# Side-chain changes in a minibinder against the RPRD2 CID domain

The target was the CID domain of mouse Regulation of nuclear pre-mRNA domain-containing protein 2 (RPRD2).

Target sequence: SAGALESSLDRKFQSVTNTMESIQGLSSWCIENKKHHSTIVYHWMKWLRRSTYPHRLNLFYLANDVIQNCKRKNAIIFRESFADVLPEAAALVKDPSVSKSIERIFKIWEDRNVYPEDMIVALREALMDRA

Starting minibinder sequence: DLSGLSAQELFALYVILYWELREIEDEEEEDANYGDDSDESSDRAARRRARKAELRAEMAVVRQASEAERRREARRAA

This is the structural model for those sequences.
């Protein structure tokens, strides 16, 4: 049910850590549940807004794993769903404590042609914009 | 050199190396579907094996450094 999914997403997004095991586990779950891509991304953004900067970085690593894996795992819709929120999300991680790490993620996406160049430029601008 | 990097910086580097490795694996999967048996294909396979070994070695070092620094940062915060 929608309530059970939302409760599950709350637990999962709250608990993700900066380890590949944690990130890959949740990424795989997201991809397996691609039918709910909009809800997953909505709750990802909800937790991003309410989290400390270190946890926002964890959530970004999760998003990166989904975005980069979703093509070969037949879940490319996640790239569109994340694209809708990524400019706002980038503005939320512009603090110097995390922005360097987030810029490295955007560099990876640029180098691998994950998103069009104009999207990458917009994300970099949002990341460096004044608070 | 990994000295002076925070646990967050070390994990970020690990993520970069991981996705470099995944890029090579994706290329290998595409080439396997193509069925090319040229001398150039054999040279590409050898270069990819060497690069993957290098990446895996770097990833192991960075992972261990990241775990050690995470523990050090936790001790300072306590």
């Amino acid at each position: 049910s929608a309530g059970a999914l939302e409760s599950s997403l709350d637990r999962k997004f709250q608990s993700v850590t900066n380890t590949m095991e944690s990130i890959q586990g949740l990424s795989s779950w997201c991809i397996e549940n691609k039918k709910h891509h909009s809800t997953i991304v909505y709750h990802w953004m909800k937790w991003l807004r309410r989290s400390t900067y270190p946890h926002r970085l964890n959530l970004f690593y999760l998003a990166n794993d989904v975005i980069q894996n979703c093509k070969r795992k037949n879940a490319i819709i996640f790239r569109e769903s994340f694209a809708d929120v990524l400019p706002e999300a980038a503005a939320l991680v512009k603090d110097p404590s995390v922005s360097k790490s987030i810029e490295r993620i955007f560099k990876i996406w640029e180098d691998r042609n994950v998103y069009p160049e104009d999207m990458i430029v917009a994300l970099r601008e949002a990341l460096m914009d004044r608070a | 050199d990994l000295s002076g990097l925070s646990a967050q910086e070390l994990f970020a580097l690990y993520v970069i190396l991981y996705w470099e490795l995944r890029e090579i694996e994706d290329e290998e999967e595409e080439d396997a579907n193509y069925g090319d048996d040229s001398d150039e294909s054999s040279d590409r396979a050898a270069r990819r094996r060497a690069r993957k070994a290098e990446l895996r070695a770097e990833m192991a070092v960075v992972r261990q450094a990241s775990e050690a620094e995470r523990r050090r940062e936790a001790r300072r915060a306590a």

Every structure here was predicted, and every verdict on binding was calculated from those models rather than measured.

## The target's Arg112 and its Asn18–Ile23 stretch

The first variant, E23Q, was a better predicted binder than the starting design. Glu23, on the binder's first helix, had only grazed the target's Arg112, whereas the neutral Gln23 lay against that arginine and formed a hydrogen bond with it. Glutamate might seem the natural partner for arginine, but it had made no salt bridge here, so little direct pairing was given up. This variant became the running best.

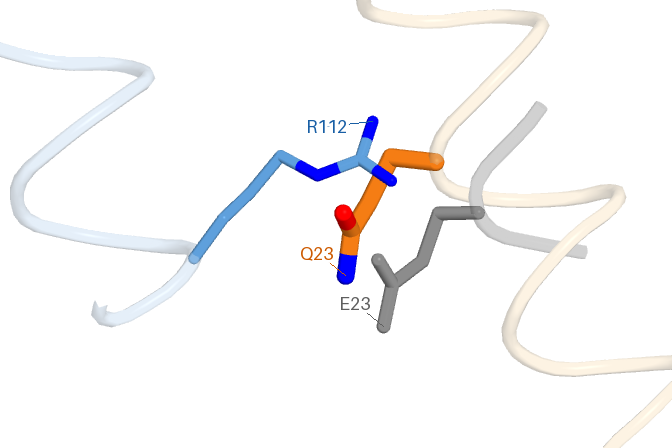
E23Q beside the target's Arg112, with the old side chain in gray, the new one in orange and the target residue in blue. In every panel, a dashed line is a polar contact in that particular model; the text follows the consensus of the predictions, so the two can differ.

F11S was strongly disfavored by the calculation. Phe11, also on the first helix, had rested against the target's Asn18, Thr19, Met20, Ile23 and Tyr61. With serine there, the complex could not be modelled reliably. A small polar side chain probably left too much of this partly hydrophobic patch uncovered, and the change was dropped.

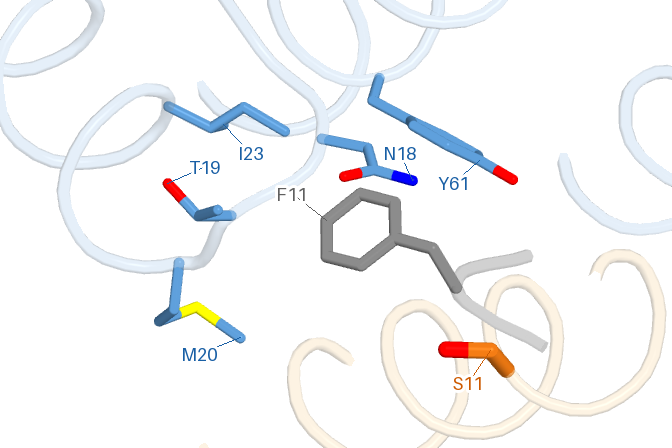
F11S with the target's Asn18, Thr19, Met20, Ile23 and Tyr61.

R63K, on the second helix, was predicted to impair binding. Lysine preserved the salt bridge that Arg63 made with the target's Glu21, but contacts shifted elsewhere. Among them, the binder's Asp26 gained a salt bridge to the target's Arg72, while the binder's Ile16 and Trp19 lost touch with the target's Arg104 and Asp65, respectively. These mixed shifts offered no clear explanation, and Arg63 stayed.

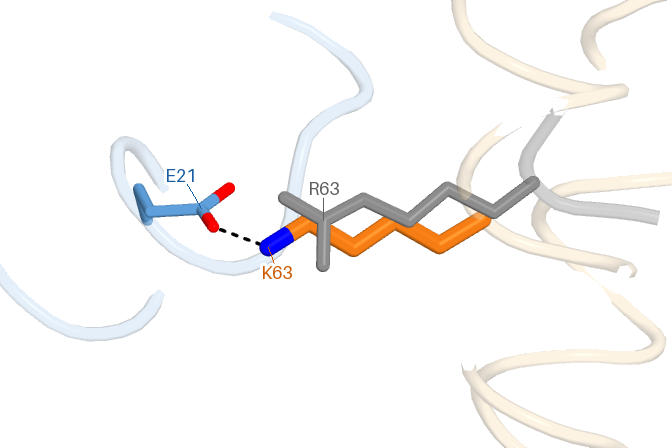
R63K next to the target's Glu21.

The loop change D37G left the score about level. Neither aspartate nor glycine made a lasting contact with the target, which probably explains why losing a charge and adding flexibility mattered little. The binder's Gln23 no longer lay closely against the target's Arg112, at no evident cost. The running best was unchanged.

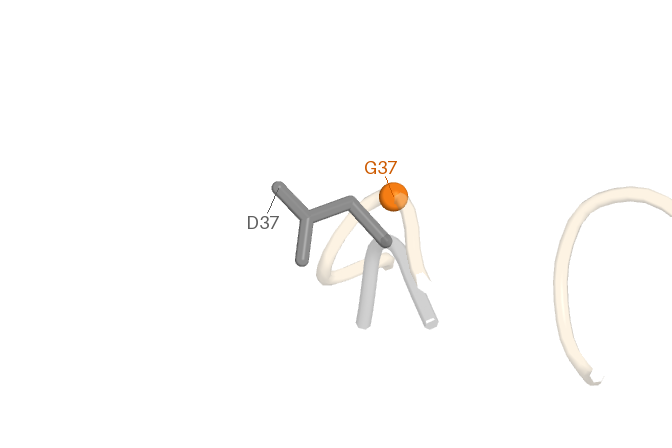
D37G, with no target residue close enough to be drawn.

W19I gave a far poorer predicted binder and was set aside. Trp19, on the first helix, had leaned on the target's Asp65 and Gln68, and the isoleucine variant yielded no dependable bound arrangement. Isoleucine is hydrophobic too, but its short, branched side chain probably could not replace the broad face of the indole ring.

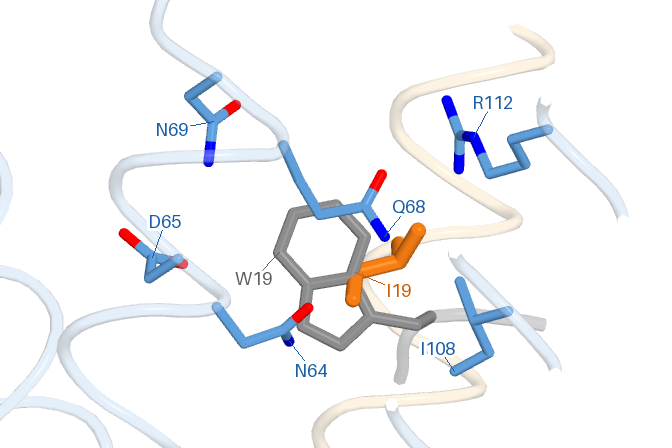
W19I among the target's Asn64, Asp65, Gln68, Asn69, Ile108 and Arg112.

## The binder's helices

F11I was inferior by the score. Ile11 still reached the target's Asn18, Thr19, Met20 and Tyr61, though no longer Ile23. Farther along the helix, the binder's Tyr18 lost both its contact with the target's Met20 and its hydrogen bond to Gln24, while the binder's Trp19 and Arg22 gained contacts. Isoleucine branches next to the backbone, and that shape may have altered how the helix sat. The change was not kept.

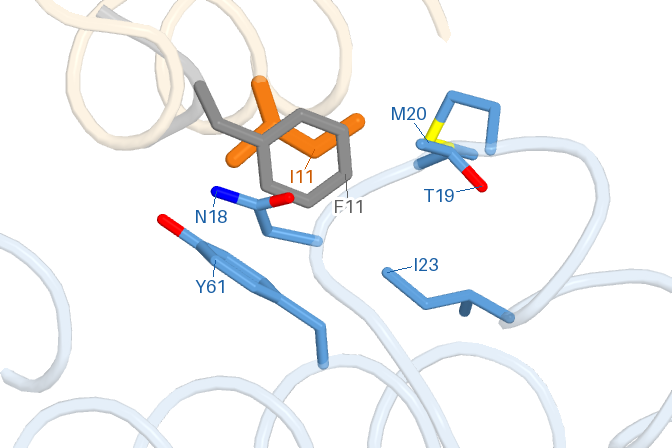
F11I with the target's Asn18, Thr19, Met20, Ile23 and Tyr61.

The calculation disfavored D26A. Asp26, on the first helix, had formed a salt bridge with the target's Arg112, and alanine made no stable contact in its place. The binder's Arg70 also lost its hydrogen bonds to the target's Asn18. A negative charge at position 26 therefore seemed useful, although the distant losses may have contributed, and Asp26 was retained.

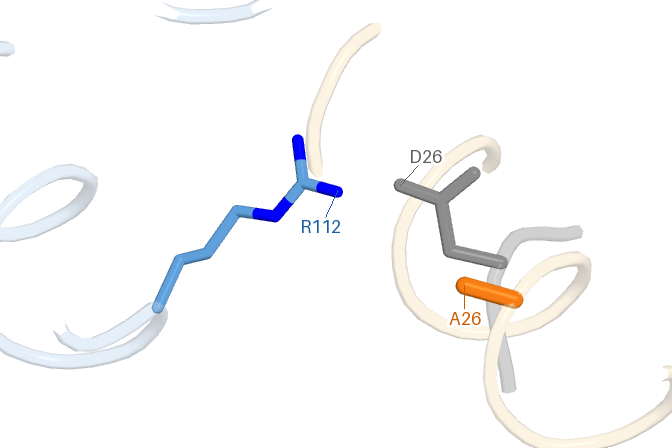
D26A beside the target's Arg112.

Q23G was neither favored nor disfavored, so the running best kept Gln23. Glycine gave up the hydrogen bond to the target's Arg112 and made only glancing contact with it. Meanwhile, the binder's Trp19 and Arg22 settled against the target's Asn69 and Arg72, respectively. Either these contacts compensated, or the earlier gain from E23Q owed more to removing glutamate than to adding a hydrogen bond.

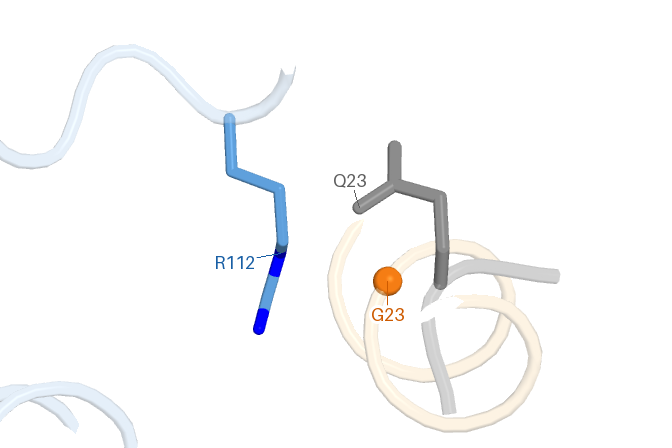
Q23G beside the target's Arg112.

With A46R, predicted binding stayed much the same. Position 46 lay on the second helix and had no persistent target contact as either alanine or arginine, so the added charge apparently found no partner across the interface. A backbone hydrogen bond appeared between the binder's Trp19 and the target's Arg112 without evident benefit. The change was not carried forward.

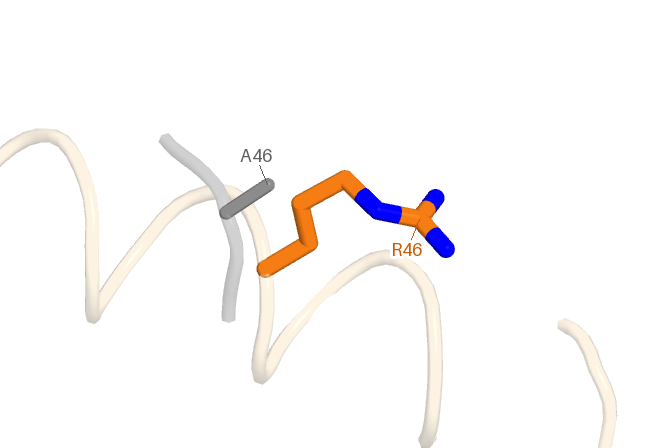
A46R, with no target residue near enough to be shown.

## The target's surface from Met20 to Arg112

F11M was predicted to improve binding. Met11 lay against the target's Thr19, Met20 and Tyr61, without the contacts that phenylalanine had made with Asn18 and Ile23. Elsewhere, the binder's Trp19 gained contact with the target's Arg112, and the binder's Arg70 with the target's Thr19.

Methionine is hydrophobic, unlike serine, and is unbranched and flexible, unlike isoleucine. It may have covered the patch while letting neighboring side chains settle more comfortably than a rigid ring did. Touching more target residues was evidently not what decided this position. F11M joined E23Q in the running best.

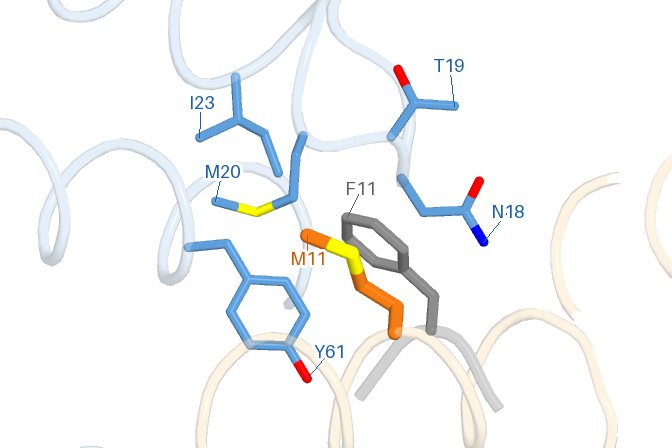
F11M with the target's Asn18, Thr19, Met20, Ile23 and Tyr61.

Y14V came out roughly even with the new running best. On the first helix, both Tyr14 and its replacement touched the target's Met20, and no other contacts changed. A small hydrophobic side chain thus seemed sufficient here, with little need for the ring or its hydroxyl group. Tyr14 remained in place.

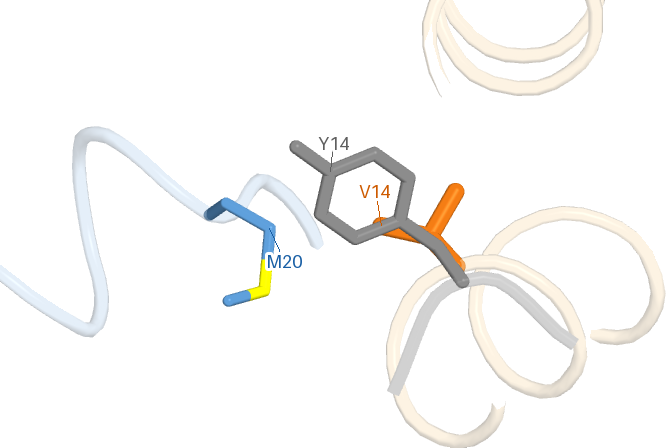
Y14V next to the target's Met20.

W19D was far inferior by the score. In the running best, Trp19 lay against the target's Gln68, Ile108 and Arg112. Aspartate still touched Gln68 and Ile108, and it made a hydrogen bond to Asn64 and a backbone hydrogen bond with Arg112. However, the binder's Gln23 and Asp26 lost their polar links to the target's Arg112, and the binder's Arg63 lost its salt bridge to Glu21.

Taken with W19I, this suggested that the size and flat shape of tryptophan supported the surrounding interface in a way that new local hydrogen bonds could not. The running best kept Trp19.

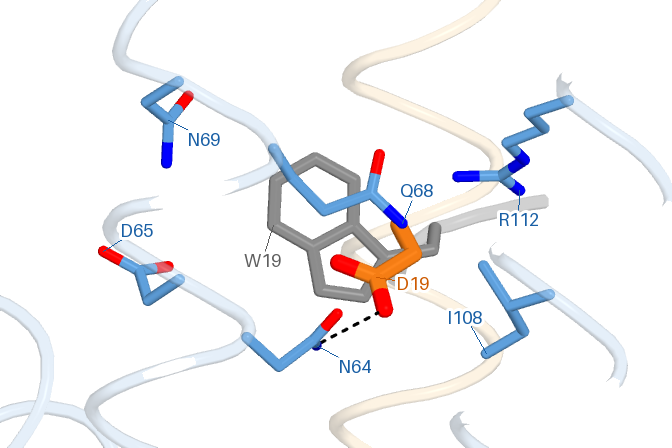
W19D among the target's Asn64, Asp65, Gln68, Asn69, Ile108 and Arg112.

Q23N was predicted to impair binding severely. Asparagine carries the same amide as glutamine on a chain one carbon shorter, and it still formed a hydrogen bond with the target's Arg112. At the other end of the helix, the binder's Gln8 lost its hydrogen bond to the backbone of the target's Ser97 and gained contact with Pro54. The contacts did not explain so large a drop, and neither did shortness alone, since glycine had been tolerated in an earlier background. Gln23 stayed.

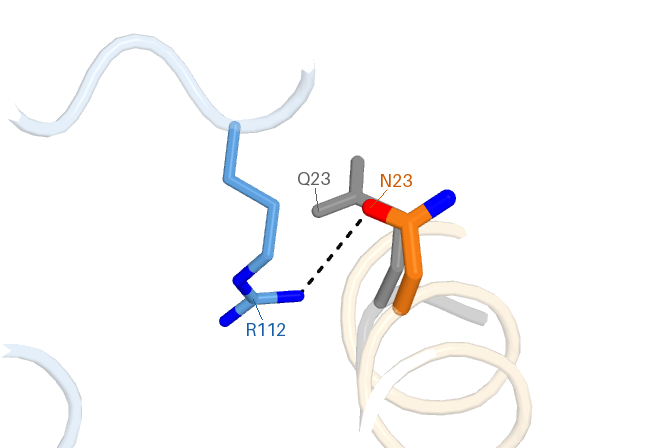
Q23N beside the target's Arg112.

## Around the target's Leu57, Tyr61 and Asn18 loop

Q8R made no appreciable difference to the calculation. Like glutamine, arginine at this first-helix position rested on the target's Leu57 and formed a hydrogen bond with the backbone of Ser97. Both side chains have an aliphatic stem and a tip that donates hydrogen bonds, which probably let them play the same part. The binder's Arg63 lost its salt bridge to the target's Glu21 with no net penalty, and the change was not adopted.

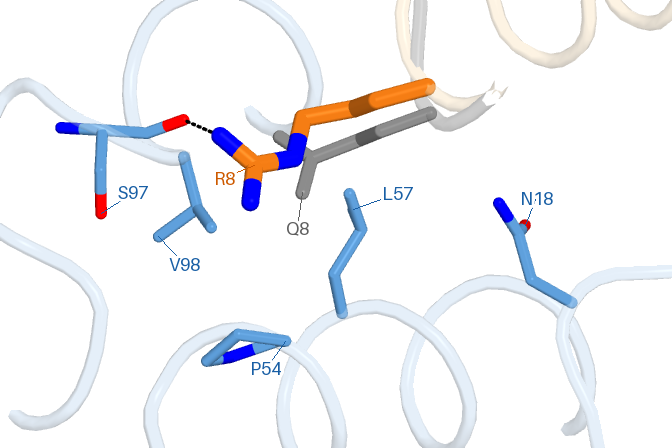
Q8R with the target's Asn18, Pro54, Leu57, Ser97 and Val98.

V15N produced a much poorer predicted binder. Val15, on the same helical face as the binder's Met11 and Trp19, had sat against the target's Tyr61. With asparagine, the prediction failed to settle on a trustworthy placement of the binder. Burying an amide without suitable hydrogen-bond partners is costly, and that may have happened here. The valine was retained.

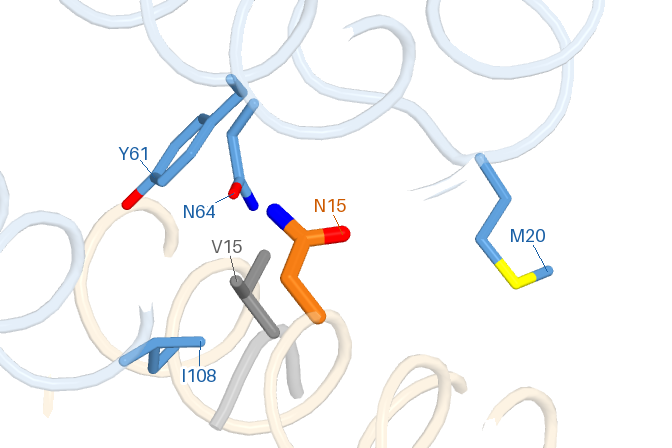
V15N among the target's Met20, Tyr61, Asn64 and Ile108.

S66H was superior by the score. Ser66, on the second helix, had made no consistent contact with the target. The larger histidine formed a hydrogen bond with the backbone of the target's Asn18 and rested against Thr19. Its ring offers both a polar nitrogen and a flat surface, which probably suited this loop, and no existing contacts were lost. S66H was added to the running best.

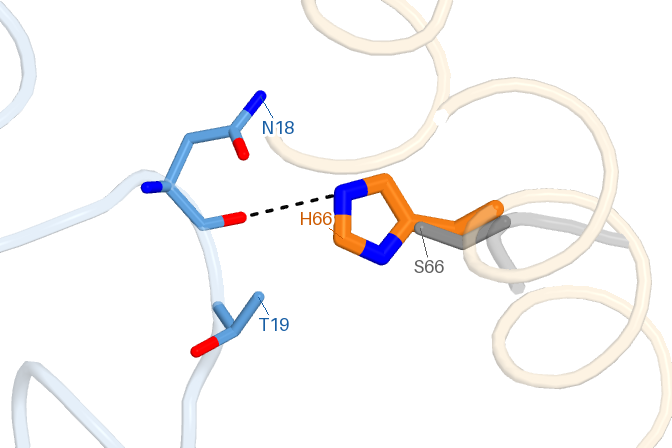
S66H beside the target's Asn18 and Thr19.

L13I was predicted to leave binding essentially unchanged. Although position 13 lay on the first helix, neither leucine nor isoleucine engaged the target in a sustained way, so their difference in shape probably mattered little. The binder's Gln23 regained close contact with the target's Arg112, but the variant did not replace the running best.

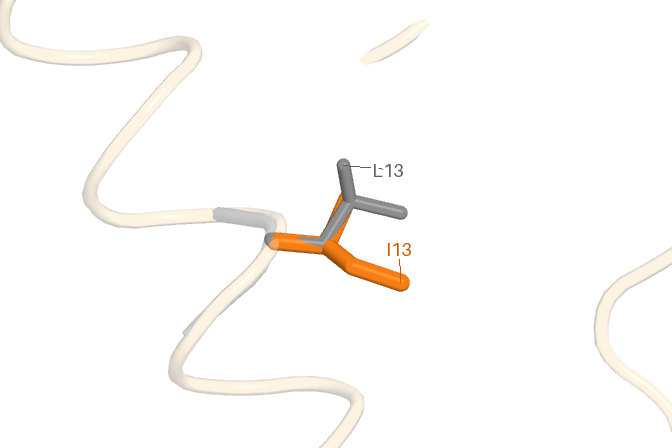
L13I, with no target residue within drawing range.

## The interface as a whole

The best design overall combined E23Q/F11M/S66H. It was a far better predicted binder than the starting design, and its interface was modelled with confidence.

Final sequence: DLSGLSAQELMALYVILYWELRQIEDEEEEDANYGDDSDESSDRAARRRARKAELRAEMAVVRQAHEAERRREARRAA

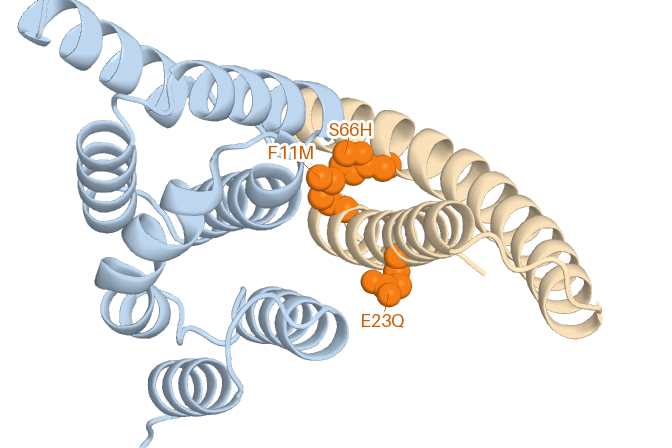
The whole final complex, with the target in pale blue, the binder in pale orange and the side chains changed by E23Q/F11M/S66H as orange spheres.

The predictions favored an interface carried by binder positions 11, 15 and 19, along one face of the first helix. Position 11 called for a sizeable hydrophobic side chain against the target's Thr19, Met20 and Tyr61, with methionine ahead of phenylalanine and phenylalanine ahead of isoleucine. Position 15 suited nonpolar valine against the target's Tyr61, and position 19 suited the broad ring of tryptophan against Gln68, Ile108 and Arg112.

Around that core, the calculation preferred aspartate at 26 to pair with the target's Arg112, histidine at 66 to reach the Asn18–Thr19 loop, and arginine over lysine at 63. At 23 it preferred neutral glutamine to glutamate, with glycine doing about as well as glutamine. Positions 8 and 14 accepted replacements that preserved their contacts, while changes at 13, 37 and 46, which did not engage the target, brought no predicted gain.

The choices to avoid most, according to the predictions, were serine at 11, asparagine at 15 or 23, and smaller side chains such as isoleucine or aspartate in place of Trp19.